# A minibinder for the cold shock-like protein CspE

The starting design is a 77-residue minibinder whose helices lie against the strands and loops of its target, the cold shock-like protein CspE. All structures and binding outcomes here come from computer prediction rather than measurement.

Target sequence: MVYGIVKWFNKDQGWGFITTKDGRDIFVHYSGIVDDEDGFKHIRKGDRVKFKIVKGNKGLQANNVIVVERKDFEK

Starting binder: SLAELRREYRIYLNMLRGAERMIRRKLARIAAGEAGAEEEEEEDEDEDDEEVIRILRAGAYFFRGELEDLARKIAAQ

Predicted complex (target, then binder):
């Protein structure tokens, strides 16, 4: 598992990018995000996430994406 | 299966078309619609627009590559 910060995610398009600590941007598709509650895949710009980098026929992308710290004002 | 490959192709095609539309809309706004307001707001909003366009272009490039690979796999079925 690696950690990153969500750089950009568009809910209407279903994809975005996560920036790793070494500065690389990793593609994330909505299907690679673990549901938090009954089908909601809540990742937003600024969220800290953990995930696996997988290599498939689509190149490198994030899978098993889990929010570990949400970007909000109380936290 | 062939049906799964075709479905996946359509999904990536839709994402590519969406990214291209968003890029065109943002570029058109930059070129045409900023004459009055952009002078005072060019700092963050211009950087944000350029960053978003860069992200959208990276996505489009990724989707084109996936579509080419899927097309070859479909043709090989």
């Amino acid at each position: 598992m690696v950690y990153g910060i969500v750089k950009w995610f568009n809910k209407d398009q279903g994809w975005g990018f996560i920036t790793t600590k070494d500065g690389r941007d990793i593609f994330v598709h909505y299907s690679g995000i673990v549901d938090d509650e009954d089908g909601f895949k809540h990742i937003r710009k600024g969220d800290r996430v953990k995930f696996k980098i997988v290599k498939g026929n689509k190149g490198l992308q994030a899978n098993n994406v889990i929010v570990v710290e949400r970007k909000d004002f109380e936290k | 299966s062939l049906a799964e490959l075709r479905r996946e192709y359509r999904i990536y095609l839709n994402m590519l078309r969406g990214a291209e539309r968003m890029i065109r809309r943002k570029l058109a706004r930059i070129a045409a619609g900023e004459a009055g307001a952009e002078e005072e707001e060019e700092e963050d909003e211009d950087e944000d627009d350029e960053e978003v366009i860069r992200i959208l272009r990276a996505g489009a490039y990724f989707f084109r590559g996936e579509l080419e690979d899927l097309a070859r796999k479909i043709a090989a079925q």

From the binder's first helix, Met15 rests on the target's Trp15 and His29, and Met22 on Gln13. From its second, Ile55, Leu56, Ala58, Phe62 and Phe63 cover the target's aromatic Trp8, Trp15, Phe17 and Phe27, while Glu66 hydrogen-bonds to the backbone of target Lys58.

Each mutant is built from the best design so far, the incumbent, and compared with it. Substitutions are always in the binder.

## A58K

Binder Ala58 sits against target Phe17. What's the verdict on A58K?

Favourable: predicted binding improves, and the mutant becomes the incumbent. The lysine keeps the Phe17 contact and forms a salt bridge with target Asp25, which probably outweighs having the like-charged target Lys7 nearby.

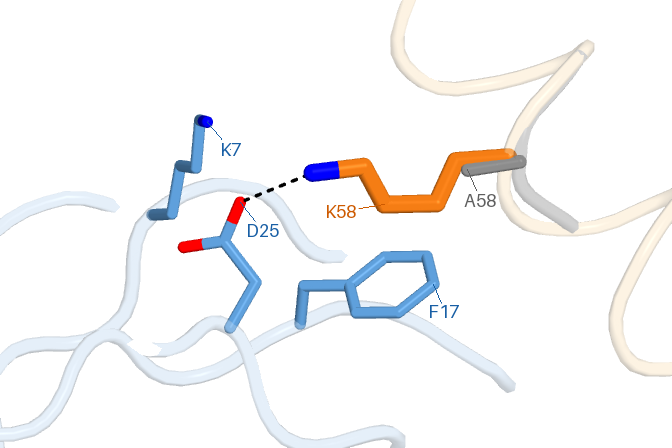
A58K beside target Lys7, Phe17 and Asp25, with the old side chain gray, the new one orange and target residues blue. Here and below, any dashes link polar atoms that lie close in one sampled model; some don't hold up in repeat predictions, and the text doesn't count them.

## M15V and G59I

Binder Met15 touches target Trp15 and His29, while Gly59 grazes target Trp15 and Phe17. Is the binder worse after M15V and G59I?

Yes, it is predicted to bind far worse, and both are dropped. No reliable complex emerges. Valine may be too short, or isoleucine may crowd the aromatic rings, but neither is tested alone.

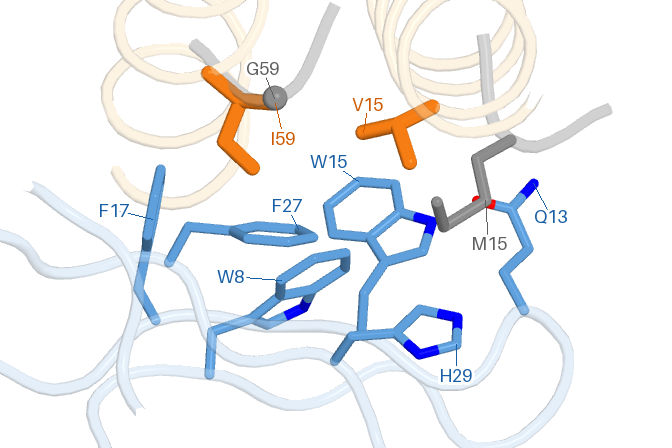
M15V and G59I with target Trp8, Gln13, Trp15, Phe17, Phe27 and His29.

## M15L, F62L and E66P

Binder Met15 meets target Trp15 and His29, Phe62 meets Phe27 and Gly59, and Glu66 hydrogen-bonds to the backbone of Asn57 and Lys58. True or false: M15L, F62L and E66P together change binding very little?

False; predicted binding deteriorates sharply, and the incumbent stays. The mutant's placement is uncertain. Proline cannot make glutamate's hydrogen bonds and may bend the helix, though either leucine could also contribute.

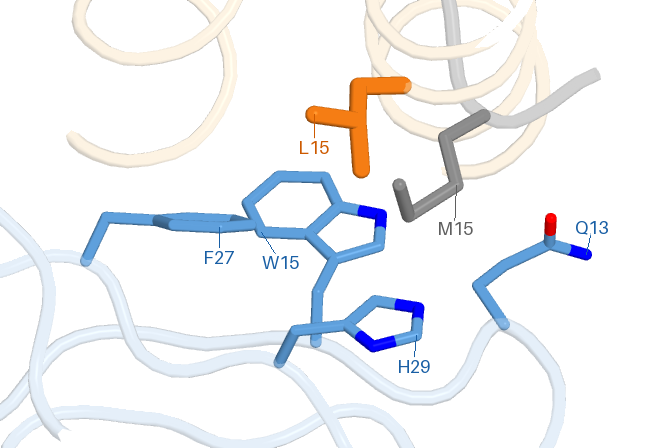
M15L with target Gln13, Trp15, Phe27 and His29.

## I55M and F62A

Binder Ile55 lies against target Lys7 and Trp8, and Phe62 against Phe27 and Gly59. What verdict would you give I55M with F62A?

Unfavourable; computed binding falls a long way, and the pair is discarded. No dependable binding mode is found. Losing the phenylalanine ring plausibly leaves a gap, but methionine may share the blame.

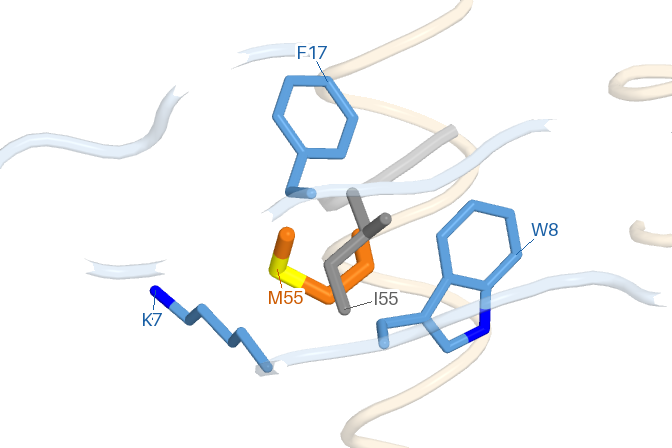
I55M with target Lys7, Trp8 and Phe17.

## E34L

Binder Glu34, in the loop, makes no lasting target contact. Does E34L enhance affinity, reduce it or leave it alone?

It is predicted to be about neutral and is not kept. Leucine also stays clear of the target, which likely explains the indifference.

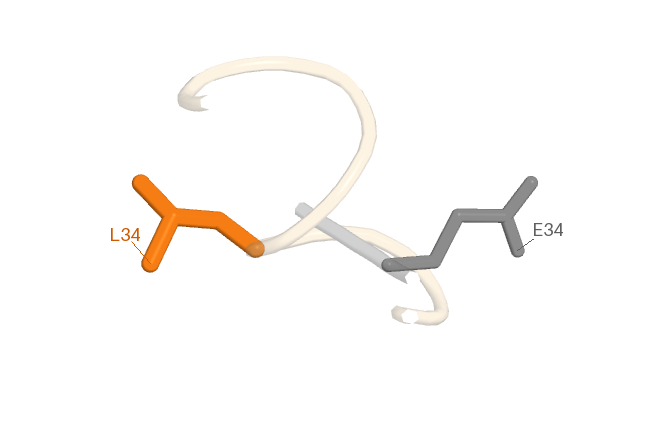
E34L, with the old binder laid onto the new pose and no target residue near enough to draw.

## D46N, F62P and E66P

Binder Asp46 brushes target Lys45, Phe62 touches Phe27 and Gly59, and Glu66 bonds to the backbone of Asn57 and Lys58. Is binding worse or better with D46N, F62P and E66P?

Far worse in the prediction, so none is retained. The complex cannot be modelled with confidence. Two prolines probably disrupt the second helix while removing its contacting side chains, although the substitutions are not separated.

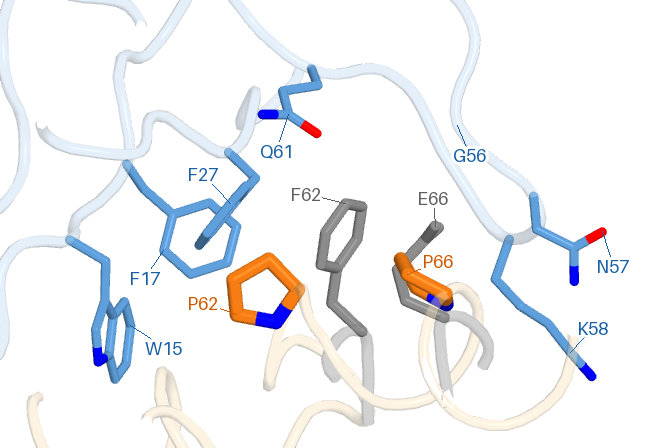
F62P and E66P laid onto the earlier design's pose, with target Trp15, Phe17, Phe27, Gly56, Asn57, Lys58 and Gln61.

## F63L

Binder Phe63 rests on target Trp15 and Phe27. What's the verdict on F63L?

Neutral: predicted binding is about unchanged, and the incumbent stands. Leucine keeps Phe27 but loses Trp15, while binder Phe62 picks up target Gln61. An aromatic ring seems dispensable at position 63.

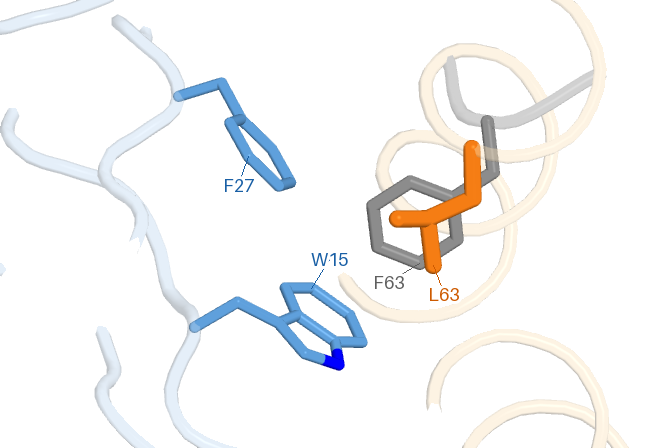
F63L with target Trp15 and Phe27.

## F63H

The incumbent still has Phe63 against target Trp15 and Phe27. Is it a worse binder after F63H?

Yes, it is expected to bind worse, and histidine is rejected. The new ring touches both residues and binder Met15 gains target Tyr30, but binder Glu66 loses its hold on target Asn57. Since leucine is tolerated, histidine's polarity may be what suits this greasy site poorly.

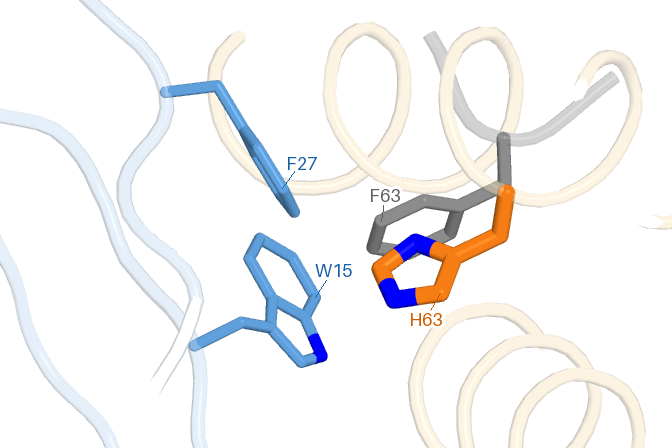
F63H with target Trp15 and Phe27.

## E43S, E47M and A60E

Binder Glu47, in the loop, only skims target Trp8, and neither Glu43 nor Ala60 has a persistent target contact. True or false: E43S, E47M and A60E make little difference to binding?

False; modelled binding improves, and all three carry forward. Met47 lies against target Lys7, Trp8 and Lys45, while Ser43 and Glu60 make no regular contact. Methionine's flexible, nonpolar chain may suit the ring and lysine stems, but its effect is not isolated.

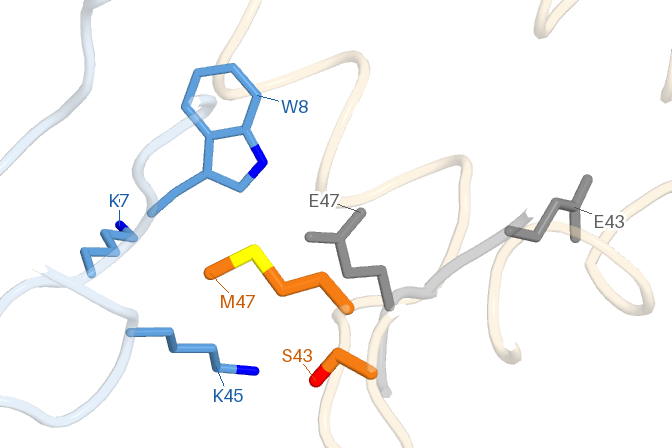
E47M and E43S with target Lys7, Trp8 and Lys45.

## E45A and E68Y

Binder Glu45 makes a backbone hydrogen bond to target Lys45 and a salt bridge with Lys71, while Glu68 just reaches target Lys58. What verdict would you give E45A with E68Y?

Neutral; predicted binding is roughly flat, and neither is adopted. Neither new residue engages the target consistently. Binder Met47 loses target Lys7 and Glu66 loses contacts with Asn57, but binder Asp44 gains a hydrogen bond to target Trp8, perhaps offsetting the losses.

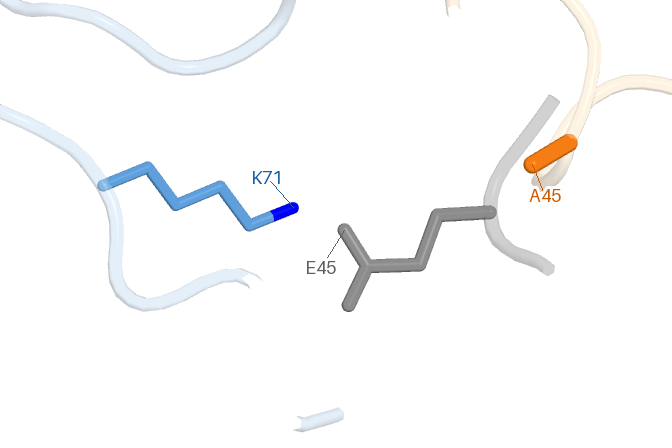
E45A with target Lys71.

## D46G and D69L

Binder Asp46 lightly touches target Lys45, and Asp69 lies against target Asn57 and hydrogen-bonds to it. How would you categorise D46G with D69L for affinity?

Predicted to be affinity-enhancing, so this mutant takes over. Gly46 still grazes Lys45, and Leu69 touches Asn57 without the hydrogen bond. Binder Glu42 gains a salt bridge with target Lys11, and Ser43 settles on Trp8 and Asn10. Meanwhile binder Met47 leaves target Lys7 and Trp8, and Glu66 loses a hydrogen bond to Asn57. Glycine may let the loop resettle, though leucine could equally matter.

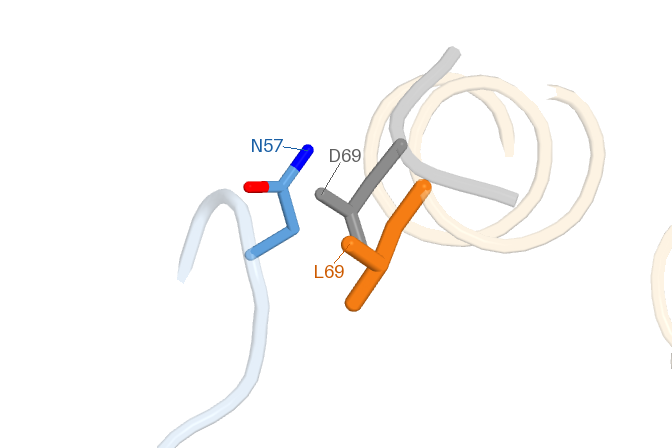
D69L with target Asn57.

## I55T and E66R

Binder Ile55 contacts target Lys7, Trp8 and Phe17, and Glu66 bonds to the backbone of target Asn57. Do I55T and E66R make binding worse or better?

Much worse, by prediction, and the incumbent remains. No trustworthy arrangement is found. Threonine offers the rings less nonpolar surface, and arginine brings positive charge near target Lys58; either could be responsible.

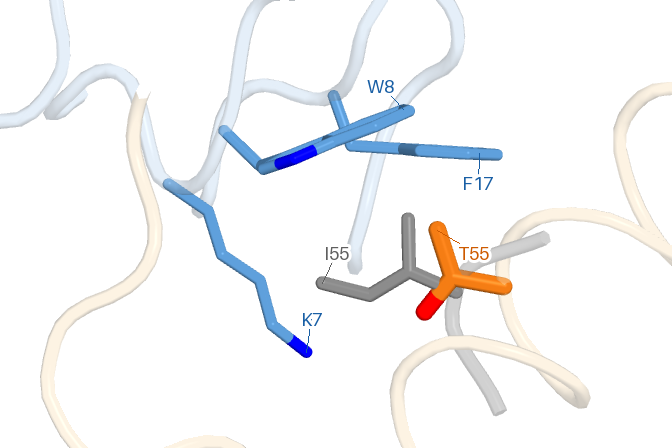
I55T with target Lys7, Trp8 and Phe17.

## R54E

Binder Arg54, in the second helix, has no sustained target contact. What's the verdict on R54E?

Neutral, with computed binding much the same, so arginine stays. Glutamate finds no partner either, suggesting that charge matters little here.

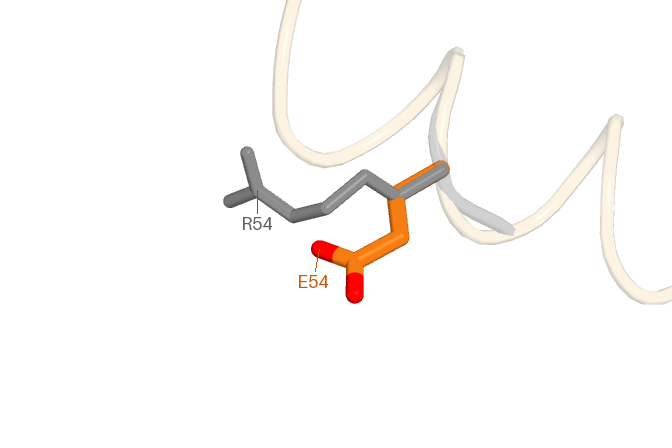
R54E, with no target residue close enough to draw.

## E38P and F63I

Binder Glu38, in the loop, makes no regular target contact, while Phe63 sits on target Trp15 and Phe27. Is the binder worse after E38P and F63I?

No, it is predicted to bind better, and this becomes the incumbent. Ile63 keeps both aromatic partners, and binder Phe62 gains target Gly56. Isoleucine may work by being nonpolar, unlike histidine, while reaching Trp15, unlike leucine. Pro38 stays off the target but could stiffen the loop, so the credit cannot be assigned.

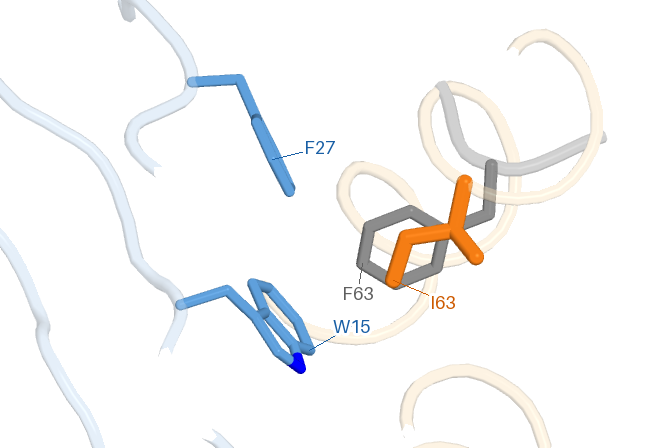
F63I with target Trp15 and Phe27.

## R6Q, Y12W and E40D

Binder Tyr12 brushes target His29 and Gln61, while Arg6 and Glu40 have no lasting target contact. True or false: R6Q, Y12W and E40D change binding very little?

True, as predicted, and they are left behind. Trp12 lies against target Phe27 and His29, Gln6 and Asp40 remain uninvolved, and binder Ser43 loses target Asn10. The contacts do not clearly explain why the larger ring brings no gain.

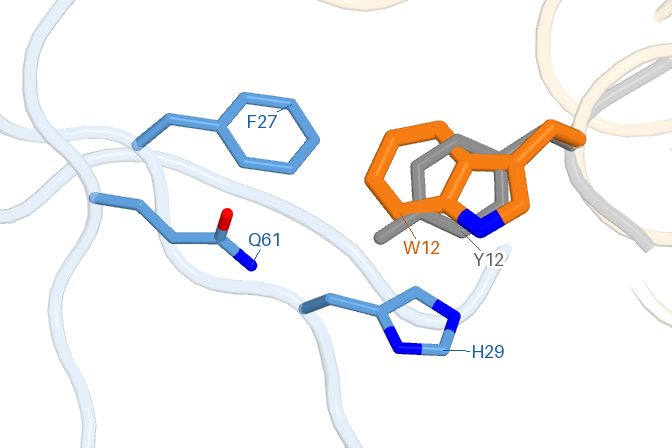
Y12W with target Phe27, His29 and Gln61.

## D48T

Binder Asp48, in the loop, does not consistently touch the target. What verdict would you give D48T?

Neutral; expected binding hardly moves, and aspartate stays. Threonine likewise makes no stable contact, the probable reason.

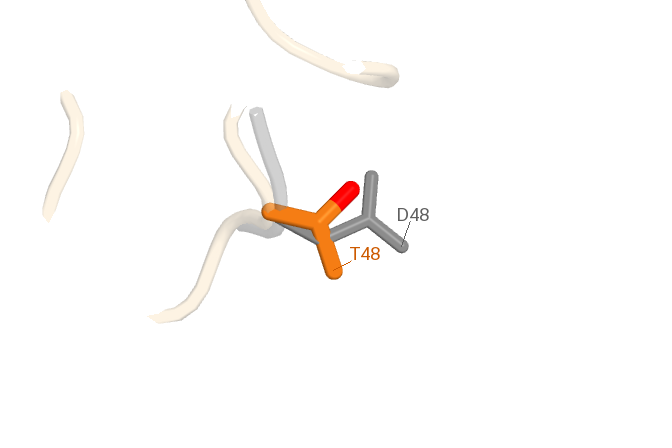
D48T, with no target residue within drawing range.

## The final design

The best design overall carries E38P, E43S, D46G, E47M, A58K, A60E, F63I and D69L. It is predicted to bind far better than the start, with a confidently modelled interface.

Final binder: SLAELRREYRIYLNMLRGAERMIRRKLARIAAGEAGAPEEEESDEGMDDEEVIRILRKGEYFIRGELELLARKIAAQ

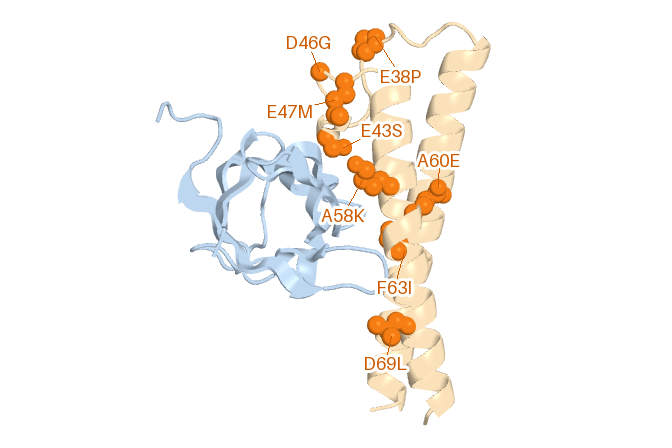
The final complex, with the target pale blue, the binder pale orange and side chains that differ from the start as orange spheres.

## What CspE wants from a binder

The predictions favour nonpolar cover for the target's Trp8, Trp15, Phe17 and Phe27, supplied by binder Met15, Ile55, Leu56, Phe62 and Ile63. Position 63 accepts phenylalanine, leucine or isoleucine, but fares worse with histidine. At 58 they favour lysine, which spans target Phe17 and Asp25, the only gain traced to a single substitution.

At the edges, the favoured design meets target Asn57 with binder Gly65, Glu66 and Leu69. Its loop uses polar Glu41, Ser43 and Asp44 around target Trp8 and Asn10, and Glu45 and Met47 at target Lys45. Single substitutions at the non-contacting binder positions 34, 48 and 54 make little predicted difference.

The predictions argue against prolines in the second helix, and for caution in replacing binder Met15, Ile55, Gly59, Phe62 or Glu66. Every mutant altering these does far worse, though always with several substitutions at once, so their individual importance remains uncertain.